The target is the KANL3/Tex30 alpha/beta hydrolase-like domain-containing protein from Dehalococcoidia bacterium.

The target sequence, possibly one domain of the protein: MFLKPTVSRAEGLVIGGKSMGGRIASMVAEEAGVAGVVCFGYPFHPPGKPDRLRTAHLEPIRTPVLILQGERDPFGRREEVAGYGLSEQVRLHWLVDGDHGLKPRKASGRTEAENLAEAVGEAARFVFEVTGG

The starting nanobody, numbered sequentially along its chain: QVQLQESGGGLVQAGGSLRLSCAASGRTSSISEMGWYRQAPGKERELVATILLIGVTEYADSVRGRFTIARDNAKNTVYLQMNSLNPEDTAVYYCNADDSFYDPYNPEFYWGQGTQVTVSS

Predicted complex (target, then binder):
């Protein structure tokens, strides 16, 4: 007698990744039944191609998604993303002057370490919220 | 360079089905994502479905559950199975391929010539 693999109901699990990895996590989230998704630097569109949006699955998504995004990210800048029709379950947290790696320019008055620490803190808070602490 | 050739369009009655094909040729090893867009008269081109090389898919909300995208990596061909068609699906359907996954800052994008799909009532 084999133990049948349980179809994972990953209700206490948060998945995620950076860039494409985060996008892939968000694309499989509902089928996998996860509690939430965290993406560092979501690639909303290829740089220079703002009409090539990768948001179709995020419009109806019911799984909580946290996107930690640099304000200057060429894959989706703050002013661009404000106009997207994302589900209420998608939460954007903006890192001041950050690029795709959340790295700010020197003139911003922020450091990469500060942006990363802020992003990690927000991710931890989100994970606590969606998994029931 | 990559060339994309669509086929399978045509006229179909509402409720019917069609299967579109898009064969890629040329330097296809760099393609990481292929998909279908459509453009109805007087409207902007819109995403229909995409499929990554690894098989993960994305669908426009308006076609979810009715359309299925699939990829045959050995033939460098992507298919769009369109079921339960309605008149709002009438459009020119364009195959698309890109390598933005491998070079996200300098992507190359390729488009087919388009194939007409007309759904009559």
């Amino acid at each position: 007698m084999f133990l049948k693999p349980t179809v994972s109901r990953a209700e206490g699990l948060v998945i995620g990744g950076k860039s494409m990895g985060g996008r892939i996590a968000s694309m499989v989230a509902e089928e996998a039944g996860v509690a939430g998704v965290v993406c560092f630097g979501y690639p909303f569109h290829p740089p220079g191609k703002p009409d090539r949006l990768r948001t179709a699955h995020l419009e109806p998504i019911r799984t909580p998604v946290l996107i930690l995004q640099g304000e200057r990210d060429p894959f989706g800048r703050r002013e661009e993303v404000a106009g997207y029709g994302l589900s209420e379950q998608v939460r954007l947290h903006w890192l001041v002057d950050g690029d795709h790696g959340l790295k700010p320019r020197k003139a911003s008055g922020r450091t990469e370490a500060e942006n990363l620490a802020e992003a990690v803190g927000e991710a931890a808070r989100f994970v606590f919220e969606v998994t029931g602490g | 360079q990559v060339q994309l050739q669509e086929s399978g369009g045509g006229l179909v009655q509402a409720g019917g089905s069609l299967r579109l094909s898009c064969a890629a040729s040329g330097r296809t090893s760099s393609i990481s994502e292929m998909g279908w867009y459509r453009q109805a008269p007087g409207k902007e081109r819109e995403l229909v479905a995409t499929i990554l090389l690894i098989g993960v898919t994305e669908y426009a909300d308006s076609v979810r559950g009715r359309f299925t995208i699939a990829r045959d990596n050995a033939k460098n061909t992507v298919y769009l199975q369109m079921n339960s068609l309605n008149p709002e699906d009438t459009a020119v359907y364009y195959c698309n391929a890109d390598d933005s996954f491998y070079d996200p800052y300098n992507p190359e994008f390729y488009w087919g010539q388009g194939t007409q799909v007309t759904v009559s009532s």

All structures and binding effects here are predicted by computation, and none is an experimental finding.

We begin with S100Q+Y105M, both in the binder's CDR3. S100 hydrogen-bonds to the target's R54, and Y105 rests against the target's F75. Judged against the starting design, our first reference, the pair confers greatly diminished predicted binding. The variant cannot be placed on the target with confidence, so we have no new contacts to read and cannot tell which replacement is responsible.

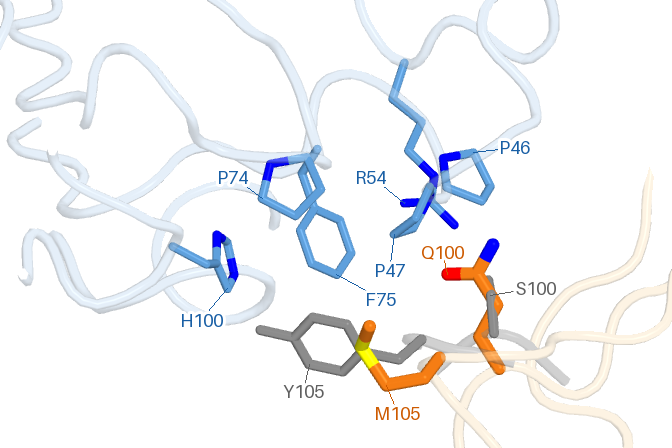
S100Q+Y105M laid onto the earlier design's pose near target R54 and F75, with old side chains gray, new ones orange and target residues blue. Throughout, dashed lines are the polar contacts of just the one model drawn; the text counts only contacts that most of the models share.

Trial 2 is S100D+P104Q, changing the same serine and a CDR3 proline that lies against target F75. If these replacements are made, binding is likely to be poorer. Yet D100 forms a salt bridge with target R54, as does the binder's D98, and Q104 keeps F75 while hydrogen-bonding to target S19. These attractive contacts do not explain the loss.

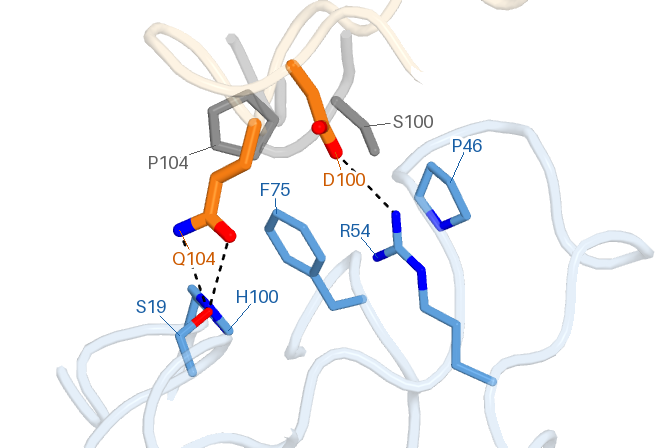
S100D+P104Q, with target S19, R54 and F75.

In trial 3 we have D98R alone, at a CDR3 aspartate with no steady target contact in the reference. Our computation predicts that it weakens binding sharply. No reliable binding arrangement emerges. The target's R52 and R54 are nearby, so a long, positive side chain probably meets repulsion or crowding.

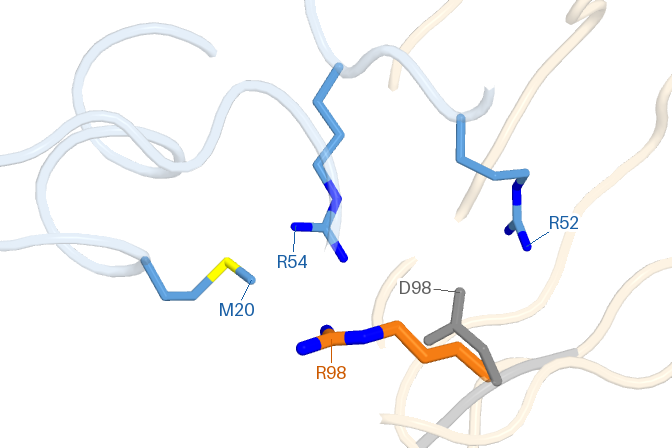
D98R laid onto the earlier design's pose, with target M20, R52 and R54.

Trial 4, S100N+Y105R, returns to the serine that bonds to target R54 and the tyrosine on target F75. The predicted effect is strongly unfavorable for binding. Again the placement is uncertain. Arginine may be a poor partner for a nonpolar patch, but the change at binder position 100 could equally be the cause.

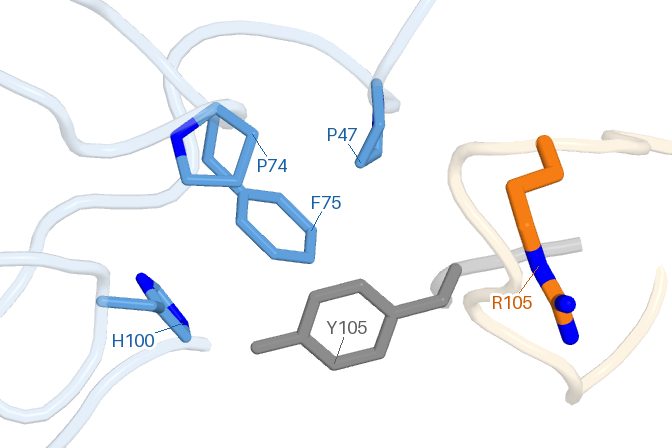
Y105R laid onto the earlier design's pose, with target P47, P74, F75 and H100.

Trial 5 is V56T+D98W. The binder's V56, in CDR2, nestles against M27 and V28 on a target helix, while D98 has no steady partner. This variant's predicted affinity sinks far below the reference. With no trustworthy complex, we can only infer why: threonine brings a hydroxyl to a greasy surface, and tryptophan, like arginine earlier, adds bulk at position 98 and removes its negative charge.

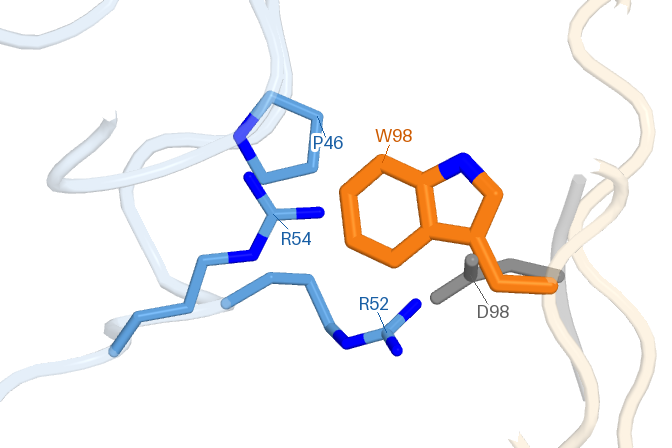
D98W laid onto the earlier design's pose, with target P46, R52 and R54.

Trial 6 makes the single replacement L52Y, where a CDR2 leucine touches the target's I24. Judged against the reference, it confers much weaker predicted binding. The nanobody no longer settles convincingly on the target. Perhaps the space beside this helix fits a leucine but not a larger, rigid ring.

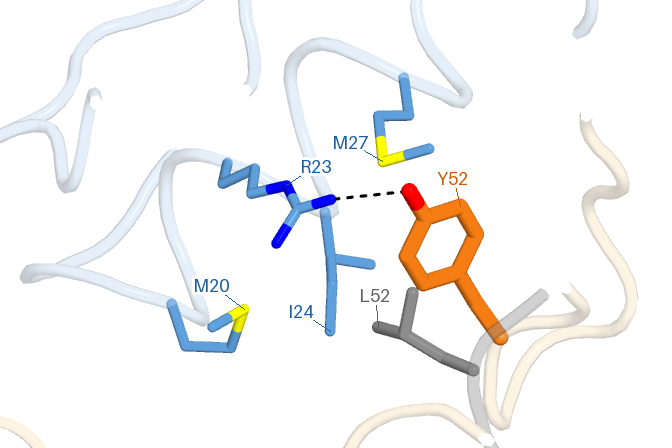
L52Y, with target M20, R23, I24 and M27.

For trial 7, take Y105E+F109L. Y105 leans on target F75, and F109, also in CDR3, lies against target P46, K49 and R52. With both made, binding is expected to be comparable, and the reference stays. E105 only grazes F75 and L109 retains just K49, while the binder's E58 adds a hydrogen bond to the backbone of target H57. Apparently neither ring is indispensable, although a gain and a loss could be cancelling.

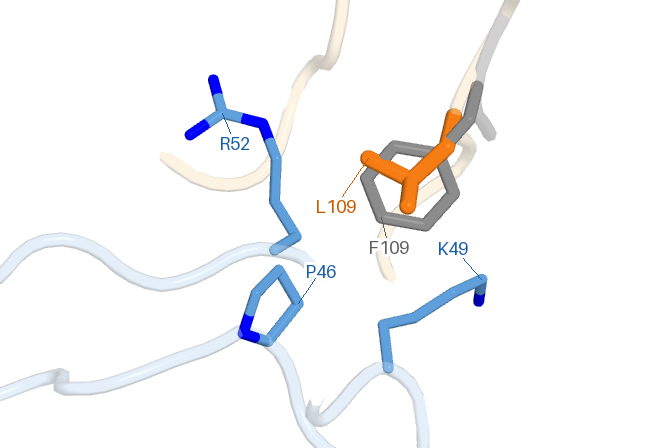
F109L, with target P46, K49 and R52.

Trial 8 is I54M+P107H. The binder's I54, in CDR2, sits on target I24, and P107, in CDR3, just brushes target P46. The computation predicts weaker binding. The variant's position on the target is too uncertain to yield contacts. Losing either the isoleucine's branched shape or the proline's hold on the loop might matter.

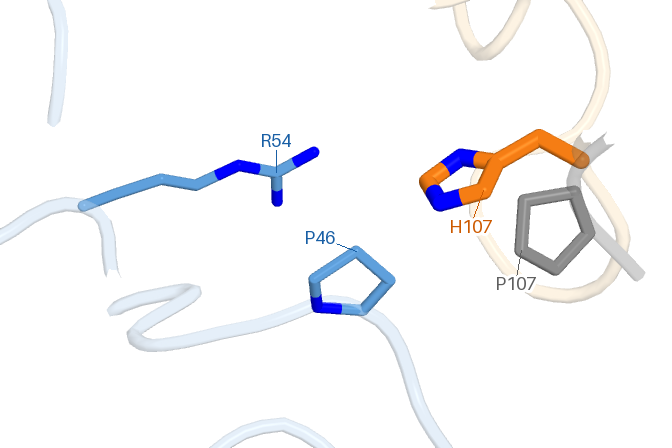
P107H, with target P46 and R54.

Trial 9 is P104E, on its own, at the proline beside target F75. Its predicted effect is favorable for binding, and this variant becomes the reference. E104 hydrogen-bonds to target S19 and lies against both M20 and F75. Elsewhere, binder L52 reaches target M27, binder F101 reaches target I24, and binder E58 bonds to the backbone of target H57. Glutamate probably suits this spot because its carbon chain covers nonpolar surface while its tip accepts a hydrogen bond. Glutamine also reached S19 in trial 2, so either the charge matters or S100D masked a benefit.

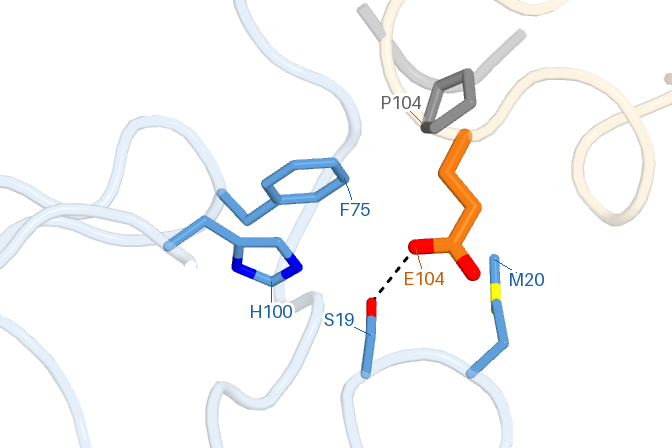
P104E, with target S19, M20, F75 and H100.

On that background, trial 10 adds E58D+Y105W. E58, in CDR2, forms a salt bridge with target R23 and both touches and hydrogen-bonds to target A56 and H57. Y105 now touches target P47 as well as F75. The variant's predicted affinity rises above the reference, and we carry both replacements forward. The shorter D58 gives up R23 and the bond to A56 but holds H57 by backbone and side chain. W105 spreads across target P47, P74, F75 and H100. A broad indole among these rings is a plausible source of the gain, though we cannot separate it from the aspartate.

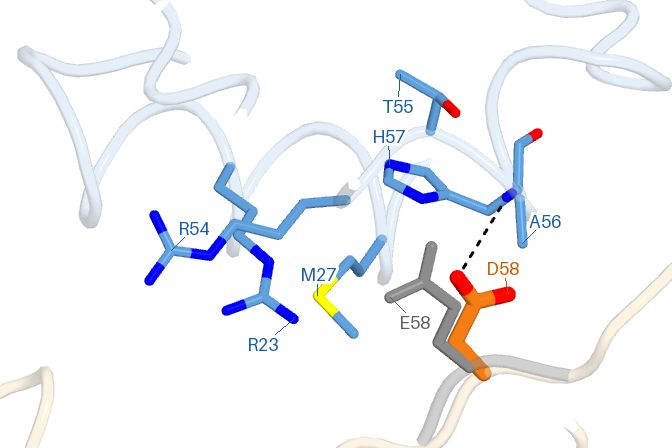
E58D, with target R23, A56 and H57.

Trial 11 is S100G+W105Y. In this reference S100 only skims target M20 and R54, while W105 covers the patch of rings. Against the reference, the pair confers diminished predicted binding. G100 faintly touches M20, and Y105 keeps only F75. That fits a preference for the larger ring, but glycine could also be loosening the loop.

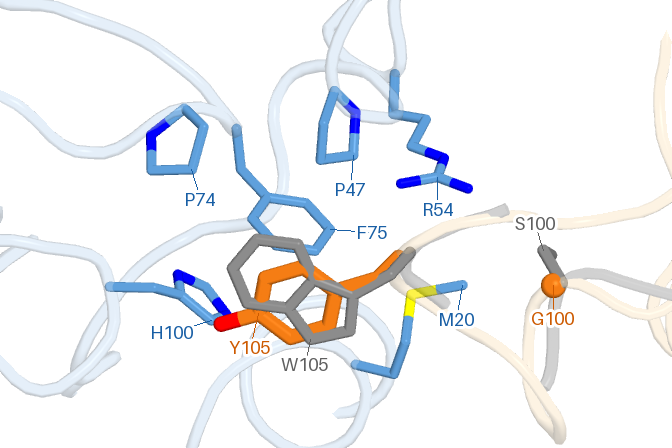
S100G+W105Y, with target M20, P47, R54, P74, F75 and H100.

In trial 12, F101G+W105S changes two CDR3 aromatics: F101, which lies on target M20 and I24, and the tryptophan around target F75. If both are replaced, binding is likely to be far poorer. G101 has no lasting contact, and S105 hardly reaches P47 and F75. Binder L52 also loses target M27, and binder E104 loses target M20. The likely reason is that much nonpolar surface is uncovered at once.

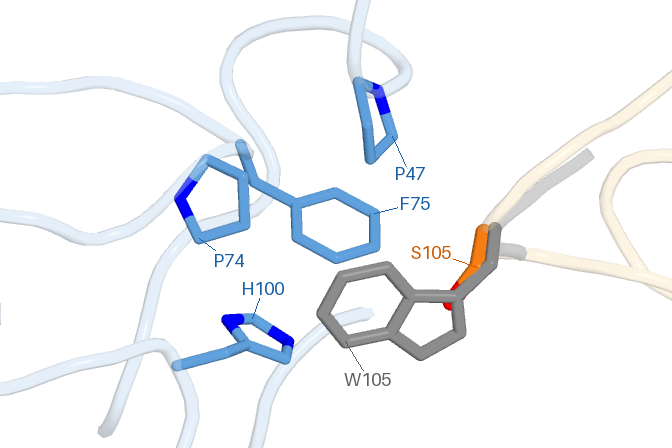
W105S, with target P47, P74, F75 and H100.

Trial 13 is D58E+W105M, changing the aspartate that holds target H57 and, again, the tryptophan. Our computation predicts a large weakening of binding. E58 recovers its bonds to target R23 and A56, and binder Y37, N96 and S100 gain hydrogen bonds to target arginines. M105, however, keeps only P47 and F75. Extra polar contacts do not rescue this design, perhaps because a flexible methionine is a poor substitute for a flat ring.

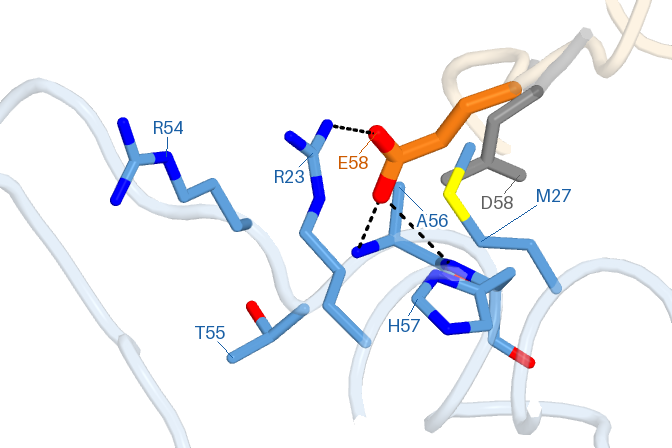
D58E, with target R23, A56 and H57.

Trial 14, D58L+E104S, takes the acids that hydrogen-bond to target H57 and S19, respectively. The predicted effect on binding is heavily unfavorable. L58 still touches H57, and S104 still touches target M20 and F75, but those hydrogen bonds are gone. Despite some new contacts elsewhere, binder F101, F109 and W111 lose target M20, K49 and R52, respectively. The two acids may help keep the whole interface aligned.

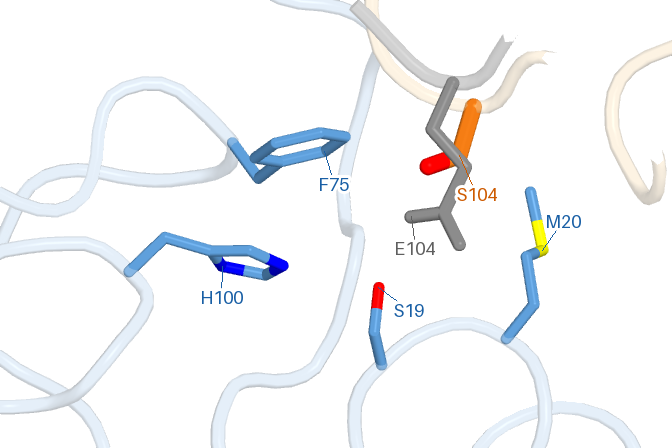
E104S, with target S19, M20, F75 and H100.

Trial 15 is E33W, at a CDR1 glutamate that forms a salt bridge with target R23. The variant's predicted affinity falls well below the reference. No dependable complex is found. Tryptophan cannot supply the charge pairing and may also crowd the helix; with E58 already shortened, R23 has no other salt bridge to fall back on.

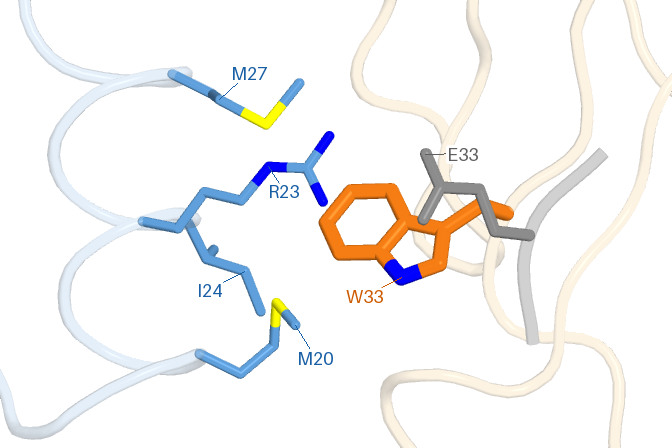
E33W, with target M20, R23, I24 and M27.

Trial 16 combines L52I+E104L. The binder's L52 spans target I24 and M27, and E104 bonds to target S19 while touching M20 and F75. Judged against the reference, the pair confers reduced predicted binding. I52 retains only M27. L104 keeps the nonpolar contacts but cannot bond to S19, and binder S100 gains a hydrogen bond to target R54. Either the leucine's shape at 52 or the polar tip at 104 may be what is missed.

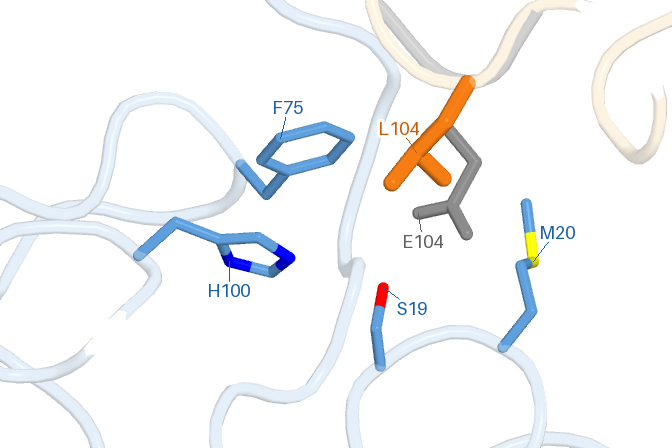
E104L, with target S19, M20, F75 and H100.

Trial 17 is L53N+F109E. L53, in CDR2, has no steady target contact, and F109 rests on target P46, K49 and R52. If these are made, binding is expected to be better, and both pass into the reference. N53 still has no regular partner, but E109 forms salt bridges with K49 and R52. The binder's Y37, in the framework, and N96, in CDR3, also hydrogen-bond to R52. An acid plausibly suits this basic loop better than phenylalanine or the leucine of trial 7, although N53 could contribute indirectly.

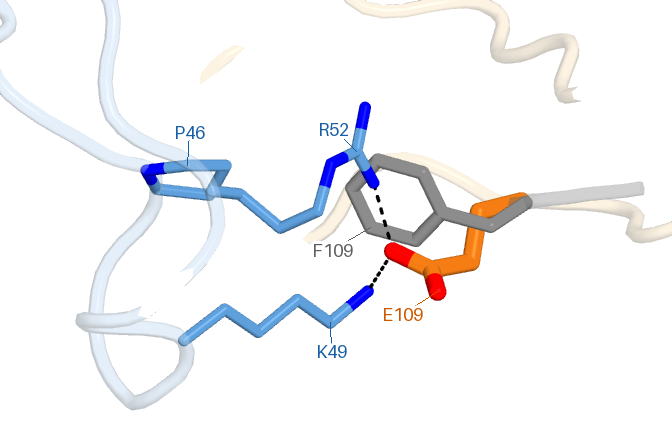
F109E, with target P46, K49 and R52.

Trial 18 is E104Y+P107L. E104 bonds to target S19 and touches F75, while P107 now sits on target P46 and hydrogen-bonds through its backbone to K49. The computation predicts that this pair weakens binding. Y104 lies against M20 and F75 without the S19 bond, L107 keeps P46 without the K49 bond, and binder Y37 loses its packing against target R52. As with serine and leucine at 104, nonpolar contact alone seems insufficient, though the lost proline may share the blame.

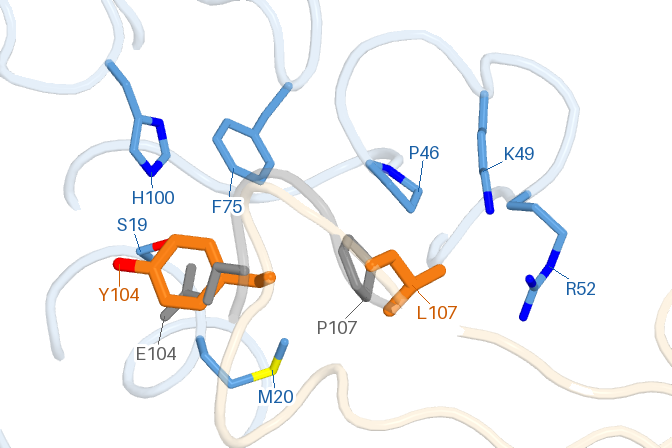
E104Y+P107L, with target S19, M20, P46, K49, R52 and F75.

The best design overall is that of trial 17, carrying L53N+E58D+P104E+Y105W+F109E. It is predicted to bind far better than the start, with a confidently modelled interface.

Its sequence: QVQLQESGGGLVQAGGSLRLSCAASGRTSSISEMGWYRQAPGKERELVATILNIGVTDYADSVRGRFTIARDNAKNTVYLQMNSLNPEDTAVYYCNADDSFYDEWNPEEYWGQGTQVTVSS

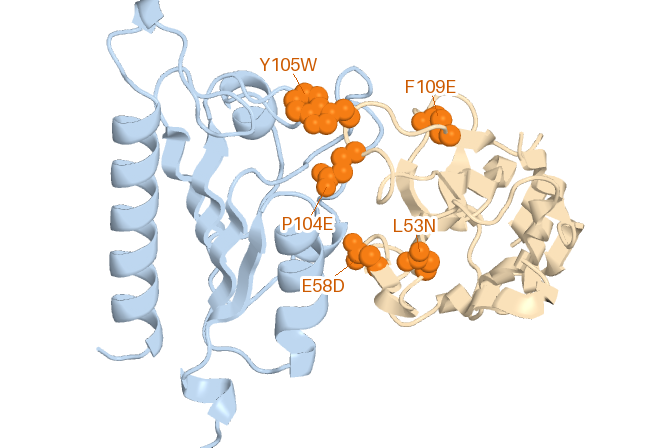
The final complex, with the target pale blue, the binder pale orange and side chains that differ from the start as orange spheres.

So what does this target want? The predictions favor nonpolar cover for its M20, I24, M27 and V28, supplied by binder L52, I54, V56 and F101, and a broad aromatic, W105, across its P47, P74, F75 and H100. They also favor well-placed acids on the binder: E33 for target R23, D58 for H57, E104 for S19, E109 for K49 and R52, and D98 for R52. Binder Y37, N96 and W111 complete the surroundings of that arginine, and P107 holds target P46 and K49.

The predictions argue against arginine at binder position 98, bulky rings at 33 and 52, stripping the aromatics from 101 and 105, and giving up the S19 bond at 104. The evidence is cleanest for the single replacements at 33, 52, 98 and 104; the other preferences are inferred from pairs or from contacts. And an added salt bridge is no guarantee: the predictions favor charge pairing where shape and nonpolar contact are preserved around it.